# Designing an antibody Fv against the antiterminator Rof

The target is the transcriptional antiterminator Rof from Acidithiobacillaceae.

Target sequence: MSAPAEPYVPISCALHSELELAAMRRRPLQLQLRNGRSLRGTITDVWTAYGREWLLLAVQSASSRSDYLIDLTQIEGAYAVQS

Starting Fv, numbered sequentially along each chain: VH: EVQLQESGPSLVKPSQTLSLTCSVTGDSVTSDDWSWIRKFPGNKLEYMGYIATNGNANYHPSLKSRISITRDTSKNQYYLQLNSVTTEDTATYYCASYEGNVWGAGTTVTVSS VL: DIVLTQSPATLSVTPGDSVSLSCRASQSIEMLLHWYQQKSHESPRLLIKYAVKSMSGIPSRFSGSGSGTDFTLSINSVETEDFGMYFCQQRYDELSTFGGGTKLEIK

Co-folded model of the target and the binder:
Amino acid sequence: MSAPAEPYVPISCALHSELELAAMRRRPLQLQLRNGRSLRGTITDVWTAYGREWLLLAVQSASSRSDYLIDLTQIEGAYAVQS
Amino acid sequence: EVQLQESGPSLVKPSQTLSLTCSVTGDSVTSDDWSWIRKFPGNKLEYMGYIATNGNANYHPSLKSRISITRDTSKNQYYLQLNSVTTEDTATYYCASYEGNVWGAGTTVTVSS
Amino acid sequence: DIVLTQSPATLSVTPGDSVSLSCRASQSIEMLLHWYQQKSHESPRLLIKYAVKSMSGIPSRFSGSGSGTDFTLSINSVETEDFGMYFCQQRYDELSTFGGGTKLEIK
Repeated sequence: MSAPAEPYVPISCALHSELELAAMRRRPLQLQLRNGRSLRGTITDVWTAYGREWLLLAVQSASSRSDYLIDLTQIEGAYAVQS
Repeated sequence: EVQLQESGPSLVKPSQTLSLTCSVTGDSVTSDDWSWIRKFPGNKLEYMGYIATNGNANYHPSLKSRISITRDTSKNQYYLQLNSVTTEDTATYYCASYEGNVWGAGTTVTVSS
Repeated sequence: DIVLTQSPATLSVTPGDSVSLSCRASQSIEMLLHWYQQKSHESPRLLIKYAVKSMSGIPSRFSGSGSGTDFTLSINSVETEDFGMYFCQQRYDELSTFGGGTKLEIK
């Protein structure tokens, strides 16, 4: 193993609830990740597996759709897309 | 409840264009991404492509030169056009939601002279 | 292109047996694998999303596992209505691919 495993740091209950609500309502979100990435899309699913929680973020461009599998512990913040 | 129904010819001659319609009920054709998938004799499934909510389509590279997927929002339908068919295009054709949770019943198309 | 190899091609069992169906990907697809059942004269039915997430209404005897390249669909105590074809589908690419299928048939 060339790098240590990252520690498990759960997200807050408030952030978890906001993600679940946004998923239910299919509202676009901007997600800020711990690695500095920012992604804008719609949560299409949330589930639990292998001791972690996961979501699928659908990011639609003009020419394609990209689906991102995101471990919820990697999310620093979730922000409504302003209209 | 969302339902999908394929319609079109069951027999097409080689070199002609195969045209199929998928009628969508229970949802708007503009509110989701929609796929065409076919199953060959011998049970091989092929993902042909999809049309996105913005109306743009994406196609399997092997079909890109001869496939078109379009929609008509007033009829709540989307369409498959496959040009220059050969006997190797004989298959059961399905429309399906992009996520794969809703499928039509399928329509069998034979390409034969 | 991501190739999915399903094994075995045919699995002959008696109702009540427990079975495992394999799907192996040519590269990591993380958890982005779906399982479908297709019975004779029916369209495919989505059983499991993301390797492990059972769809609503799927009997609890169906379960999925795996990540990366090796995936398994398990059926605990096969029932007569379970016979048919089973396909895996990768969802890692937007233009996905399917495995060649496993036929589950009565011995």

All structures and binding outcomes here are computed predictions, untested by experiment.

## Tyrosines and neighboring loop residues

Round 1 tries heavy-chain N58I + heavy-chain Y98T + light-chain Y50D, a heavy loser for predicted binding. In the incumbent, the starting design, N58 hydrogen-bonds to the target's S63 backbone and Y98 rests against target R65. Light-chain Y50 hydrogen-bonds to target D45 and covers target W47 and L56. The variant cannot be placed reliably. Removing two rings and putting an acid near D45 are plausible causes.

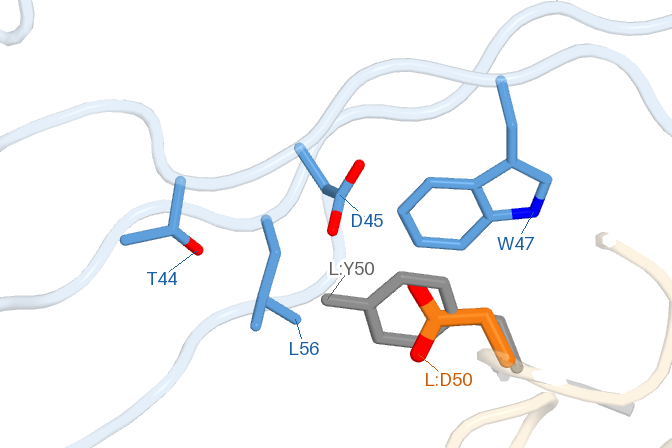
Light-chain Y50D overlaid on the earlier pose near target D45, W47 and L56, with the old side chain gray, the new one orange and target residues blue. The close-ups each come from a single predicted structure, whose polar contacts are dashed; some don't hold up in repeat predictions, and the text doesn't count them.

In round 2, heavy-chain D33E + light-chain E30H + light-chain Y50R is a large predicted setback. No dependable pose emerges. D33 originally forms a salt bridge with target R65, and E30 lies against target L69. Arginine could in principle pair with target D45, but probably replaces the tyrosine's broad ring poorly.

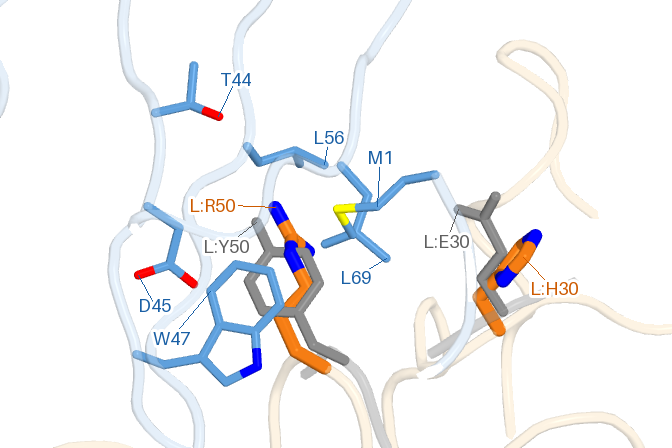
Light-chain Y50R and E30H near target D45, W47, L56 and L69.

Round 3 brings heavy-chain N56Y + heavy-chain E99H + light-chain E94P, whose predicted effect on binding is unfavorable. Y56 leans on target S63, but positions 56 and heavy-chain 54 both lose hydrogen bonds to the target's A62 backbone. P94 gives up the contact with target S64, and H99, like E99, only grazes the target. The added packing apparently fails to repay the losses.

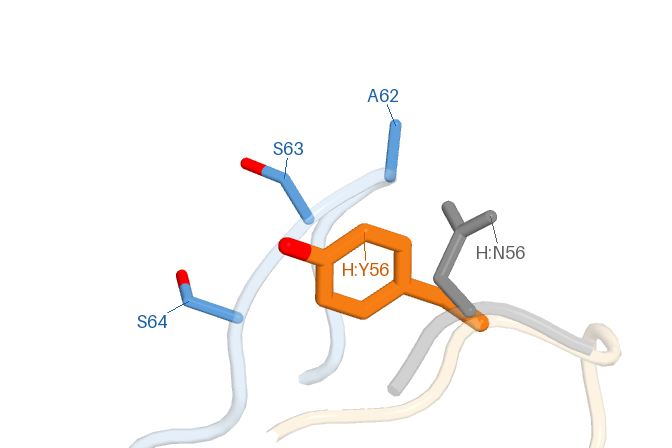
Heavy-chain N56Y beside target A62, S63 and S64.

With round 4's heavy-chain Y50T + N58D + Y98F, the complex is predicted to be much less stable. Its pose is uncertain. Threonine is probably too short to keep heavy-chain Y50's hydrogen bond to the target's R65 backbone, though the other edits also disturb contacts with target S63 and R65.

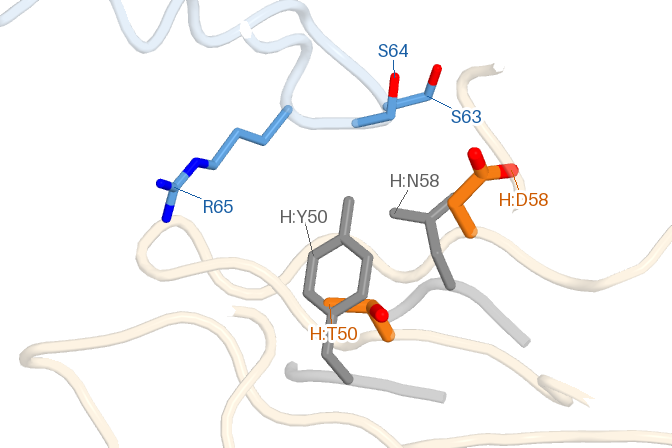
Heavy-chain N58D and Y50T near target S63, S64 and R65.

In round 5, light-chain M31F has far lower predicted affinity than the incumbent. M31, in CDR-L1, nestles among target W47, A49, Y50 and W54, and the variant finds no reliable pose. A flexible methionine may fit this aromatic patch in a way that a rigid ring cannot.

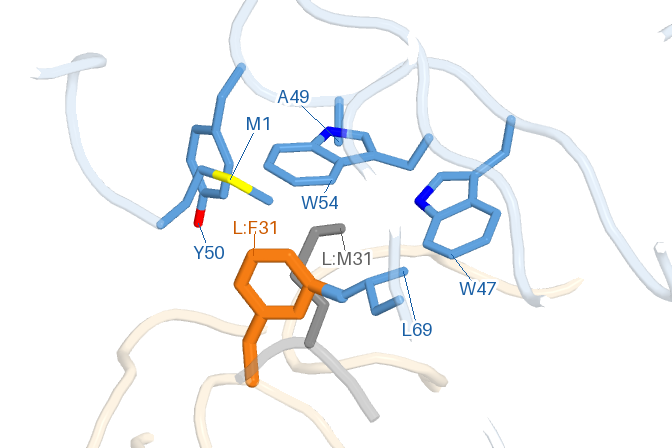
Light-chain M31F among target W47, A49, Y50 and W54.

Round 6, heavy-chain Y50F + heavy-chain Y98F + light-chain E30A, also loses heavily in predicted binding. The pose is unresolved. Both rings beside target R65 survive, so the missing hydroxyls or the shortened side chain at target L69 may be responsible.

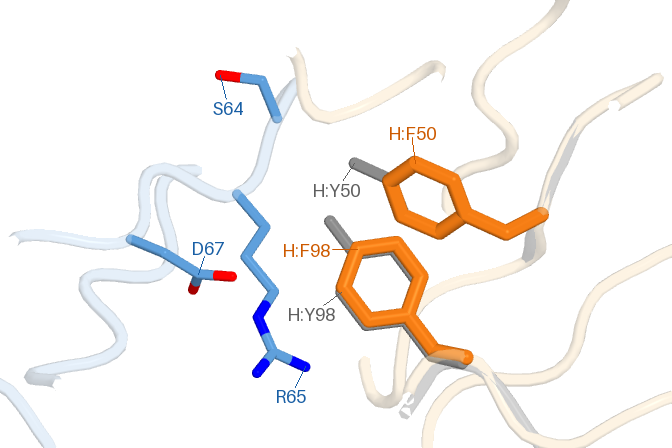
Heavy-chain Y50F and Y98F overlaid on the earlier pose near target S64, R65 and D67.

## The edge of CDR-H2 and CDR-L3

In round 7, heavy-chain A57S is predicted to be a neutral change. Neither side chain makes lasting contact with the target, so the hydroxyl seems to have nothing to gain. The incumbent stays.

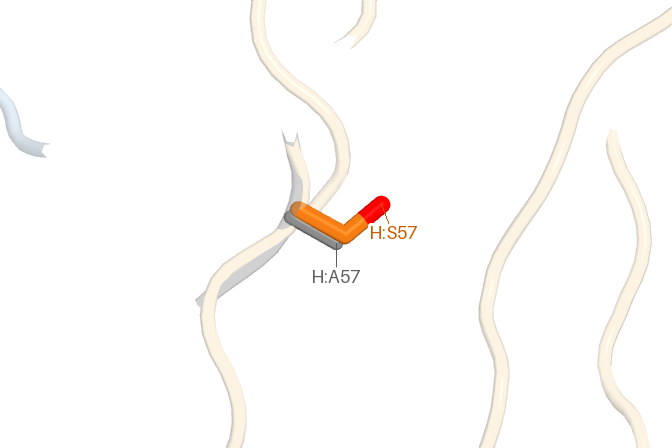
Heavy-chain A57S, with no target residue close enough to draw.

Round 8 combines heavy-chain N56G + heavy-chain A57S + light-chain D93S, with a favorable predicted effect on binding. G56 forfeits the hydrogen bond to target A62, S57 brushes target S63, and S93 stays clear of the target. Nearby, light-chain E94 gains a hydrogen bond to target S66. Since A57S alone is neutral, the gain probably involves the other edits, perhaps through loop adjustment. This variant becomes the incumbent.

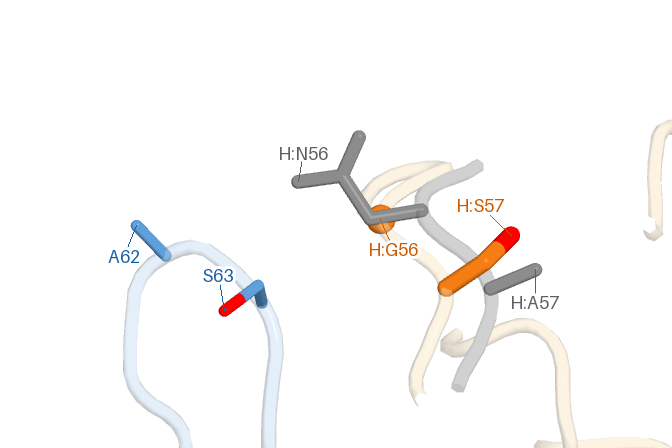
Heavy-chain N56G and A57S beside target A62 and S63.

Given round 9's heavy-chain S57T + light-chain L32V + light-chain E94N, the modelled complex is far less stable. It has no trustworthy pose. The shorter V32 and N94 may fall short of target L69 and S66, respectively, which their predecessors reach.

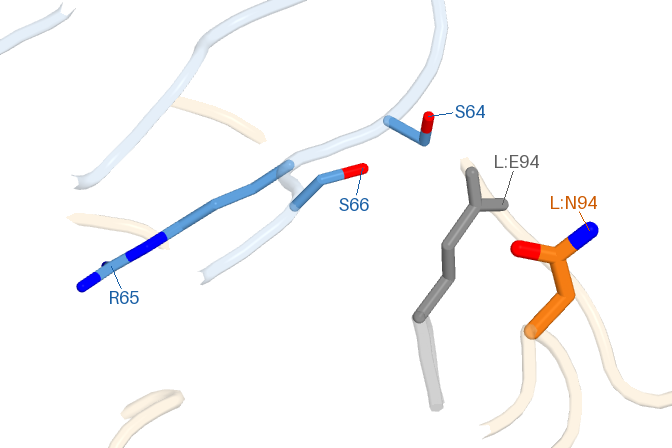
Light-chain E94N near target S64, R65 and S66.

## The aromatic patch and the R65 loop

In round 10, light-chain M31I has much lower predicted affinity than the incumbent. M31 here reaches target M1 and L69 as well as the aromatic patch, whereas the variant cannot be positioned with confidence. Isoleucine is hydrophobic and similar in size, so its branched shape is the likely obstacle.

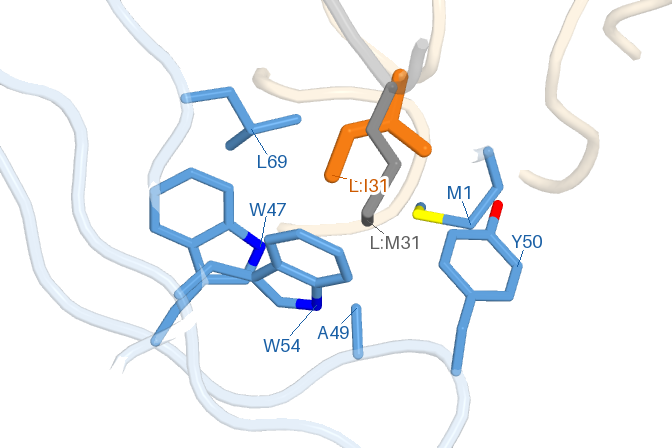
Light-chain M31I among target M1, W47, A49, Y50, W54 and L69.

Round 11, heavy-chain S57M + N58Q + Y98Q, is a big loser for predicted binding. Q58 settles against target S64 and M57 still only skims target S63. However, Q98 nearly loses target R65, and light-chain E94 loses its bond to target S66. An aromatic face probably supports arginine better than glutamine does.

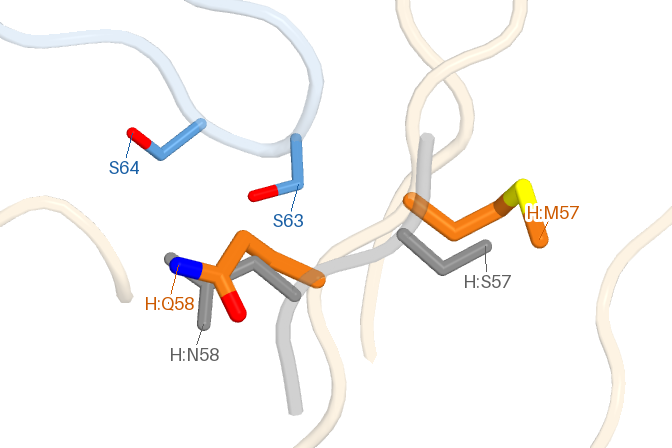
Heavy-chain N58Q and S57M beside target S63 and S64.

In round 12, heavy-chain N58L + heavy-chain Y98H + light-chain Y50F is a major predicted setback. With no reliable pose, the cause is unclear. F50 cannot hydrogen-bond to target D45, and H98 offers target R65 a smaller ring.

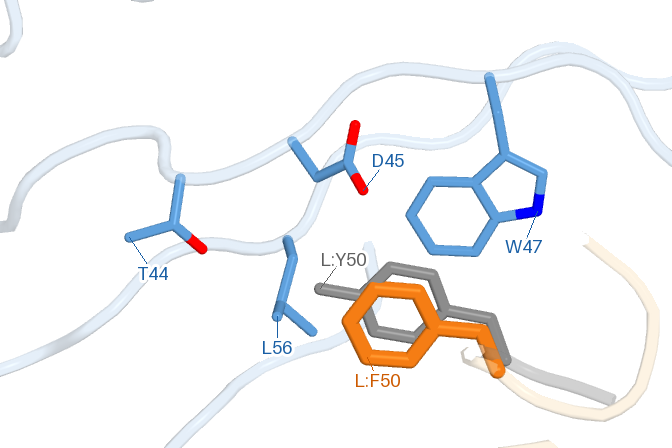
Light-chain Y50F near target T44, D45, W47 and L56.

Round 13 tries light-chain E30Q + K53Q + S54L, and the predicted effect on binding is favorable. Q30 keeps the contact with target L69, while L54 makes no lasting target contact. In CDR-L2, Q53 exchanges a salt bridge with target D45 for a hydrogen bond and lies against target W47. Light-chain Y50 loses its own bond to D45. Glutamine may suit this mixed acidic and aromatic surface, although no edit is isolated. All three carry forward.

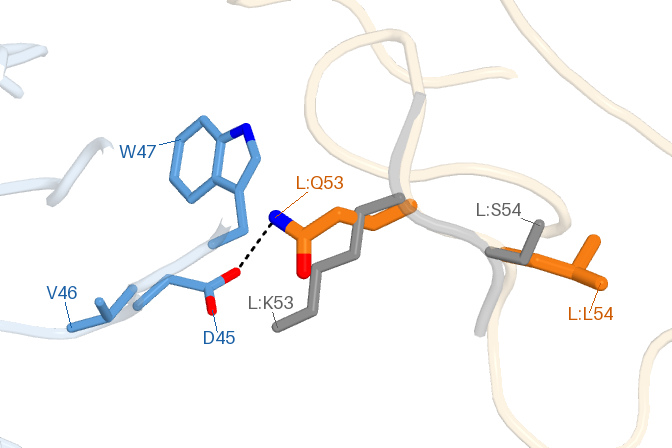
Light-chain K53Q and S54L near target D45, V46 and W47.

## Around target Q60 and W47

With round 14's heavy-chain A52L, the complex is predicted to be more stable. Alanine scarcely reaches target Q60, whereas leucine in this CDR-H2 position fits against target Q60, S63 and S64. Light-chain E94 also gains contact with S64, though heavy-chain Y50 loses its packing against target R65. Leucine appears to fill unused space, showing that polar residues also offer surface for packing. The edit joins the incumbent.

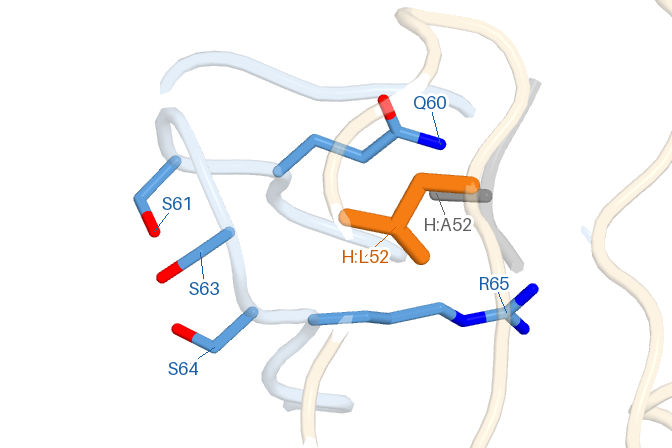
Heavy-chain A52L beside target Q60, S63 and S64.

In round 15, heavy-chain N54V has about the same predicted affinity as the incumbent. Valine trades a hydrogen bond to the target's S61 backbone for contact with target A62, and heavy-chain T53 loses its bond to target Q60. Gain and losses seem to cancel, and N54 stays.

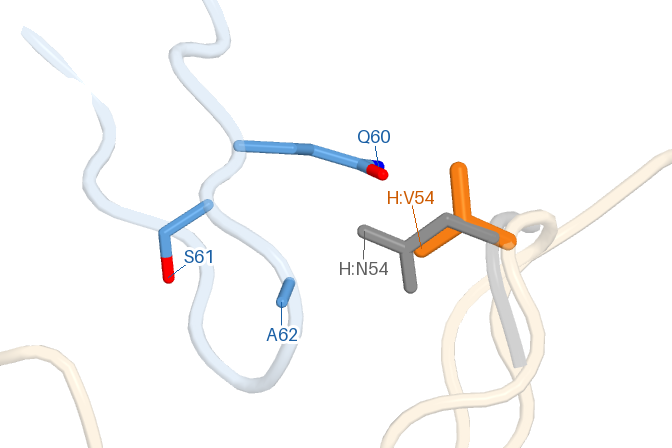
Heavy-chain N54V beside target Q60, S61 and A62.

Round 16 revisits light-chain M31F, a loser for predicted binding in this background too. This time the ring is placed against target W47, Y50, W54 and L69, but it misses target A49. The hydrogen bond to target D45 passes from light-chain Q53 to light-chain Y50, and heavy-chain E99 comes near D45, a like charge. The bulkier ring may shift the whole fit.

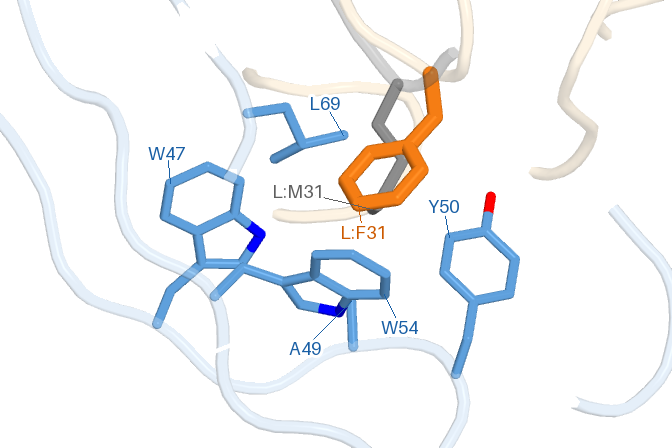
Light-chain M31F among target W47, A49, Y50, W54 and L69.

In round 17, heavy-chain T53I is a neutral change in predicted binding. The hydrogen bond to target Q60 gives way to a glancing contact, suggesting that this bond contributes little. T53 stays.

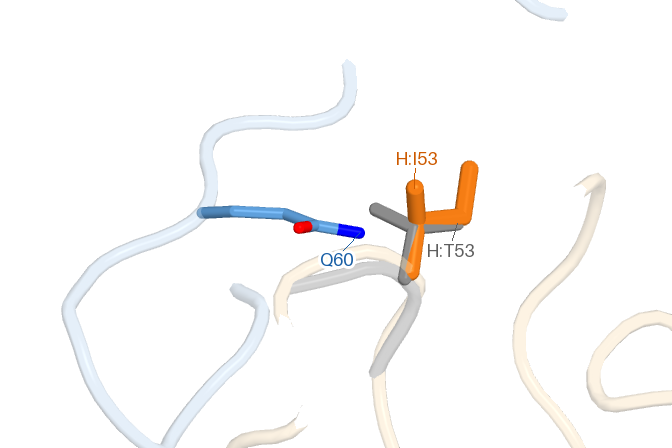
Heavy-chain T53I beside target Q60.

## The final interface

The best design is the round 14 variant, carrying heavy-chain A52L + N56G + A57S and light-chain E30Q + K53Q + S54L + D93S. Its interface is confidently modelled, and it is predicted to bind far better than the start.

Final Fv: VH: EVQLQESGPSLVKPSQTLSLTCSVTGDSVTSDDWSWIRKFPGNKLEYMGYILTNGGSNYHPSLKSRISITRDTSKNQYYLQLNSVTTEDTATYYCASYEGNVWGAGTTVTVSS VL: DIVLTQSPATLSVTPGDSVSLSCRASQSIQMLLHWYQQKSHESPRLLIKYAVQLMSGIPSRFSGSGSGTDFTLSINSVETEDFGMYFCQQRYSELSTFGGGTKLEIK

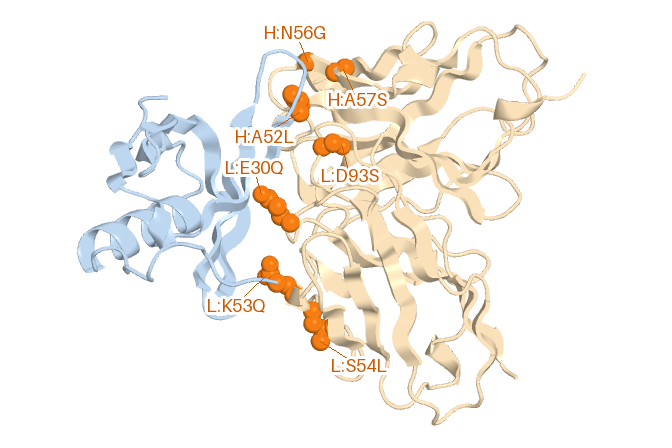
The final complex, with the target pale blue, the binder pale orange and side chains that differ from the start as orange spheres.

On the target's aromatic patch of W47, Y50 and W54, the predictions favor flexible, unbranched light-chain M31 and disfavor phenylalanine and isoleucine. Beside it, light-chain Y50 covers target W47 and L56, while light-chain K49 and Q53 give target D45 a positive partner and a hydrogen bond.

Target R65 is held by two acids, heavy-chain D33 and E99, and two tyrosines, heavy-chain Y50 and Y98. Every variant replacing one of these four, or light-chain Y50, fares worse, so the predictions favor keeping them, although none is changed alone.

Along target Q60 to S66, the predictions favor the hydrophobic bulk of heavy-chain L52 and a long polar side chain such as light-chain E94, which hydrogen-bonds to target S64 and S66. Heavy-chain positions 53, 54 and 57 tolerate some change without gain. The main things to avoid are reshaping light-chain M31 and stripping rings or polar partners from around target D45 and R65.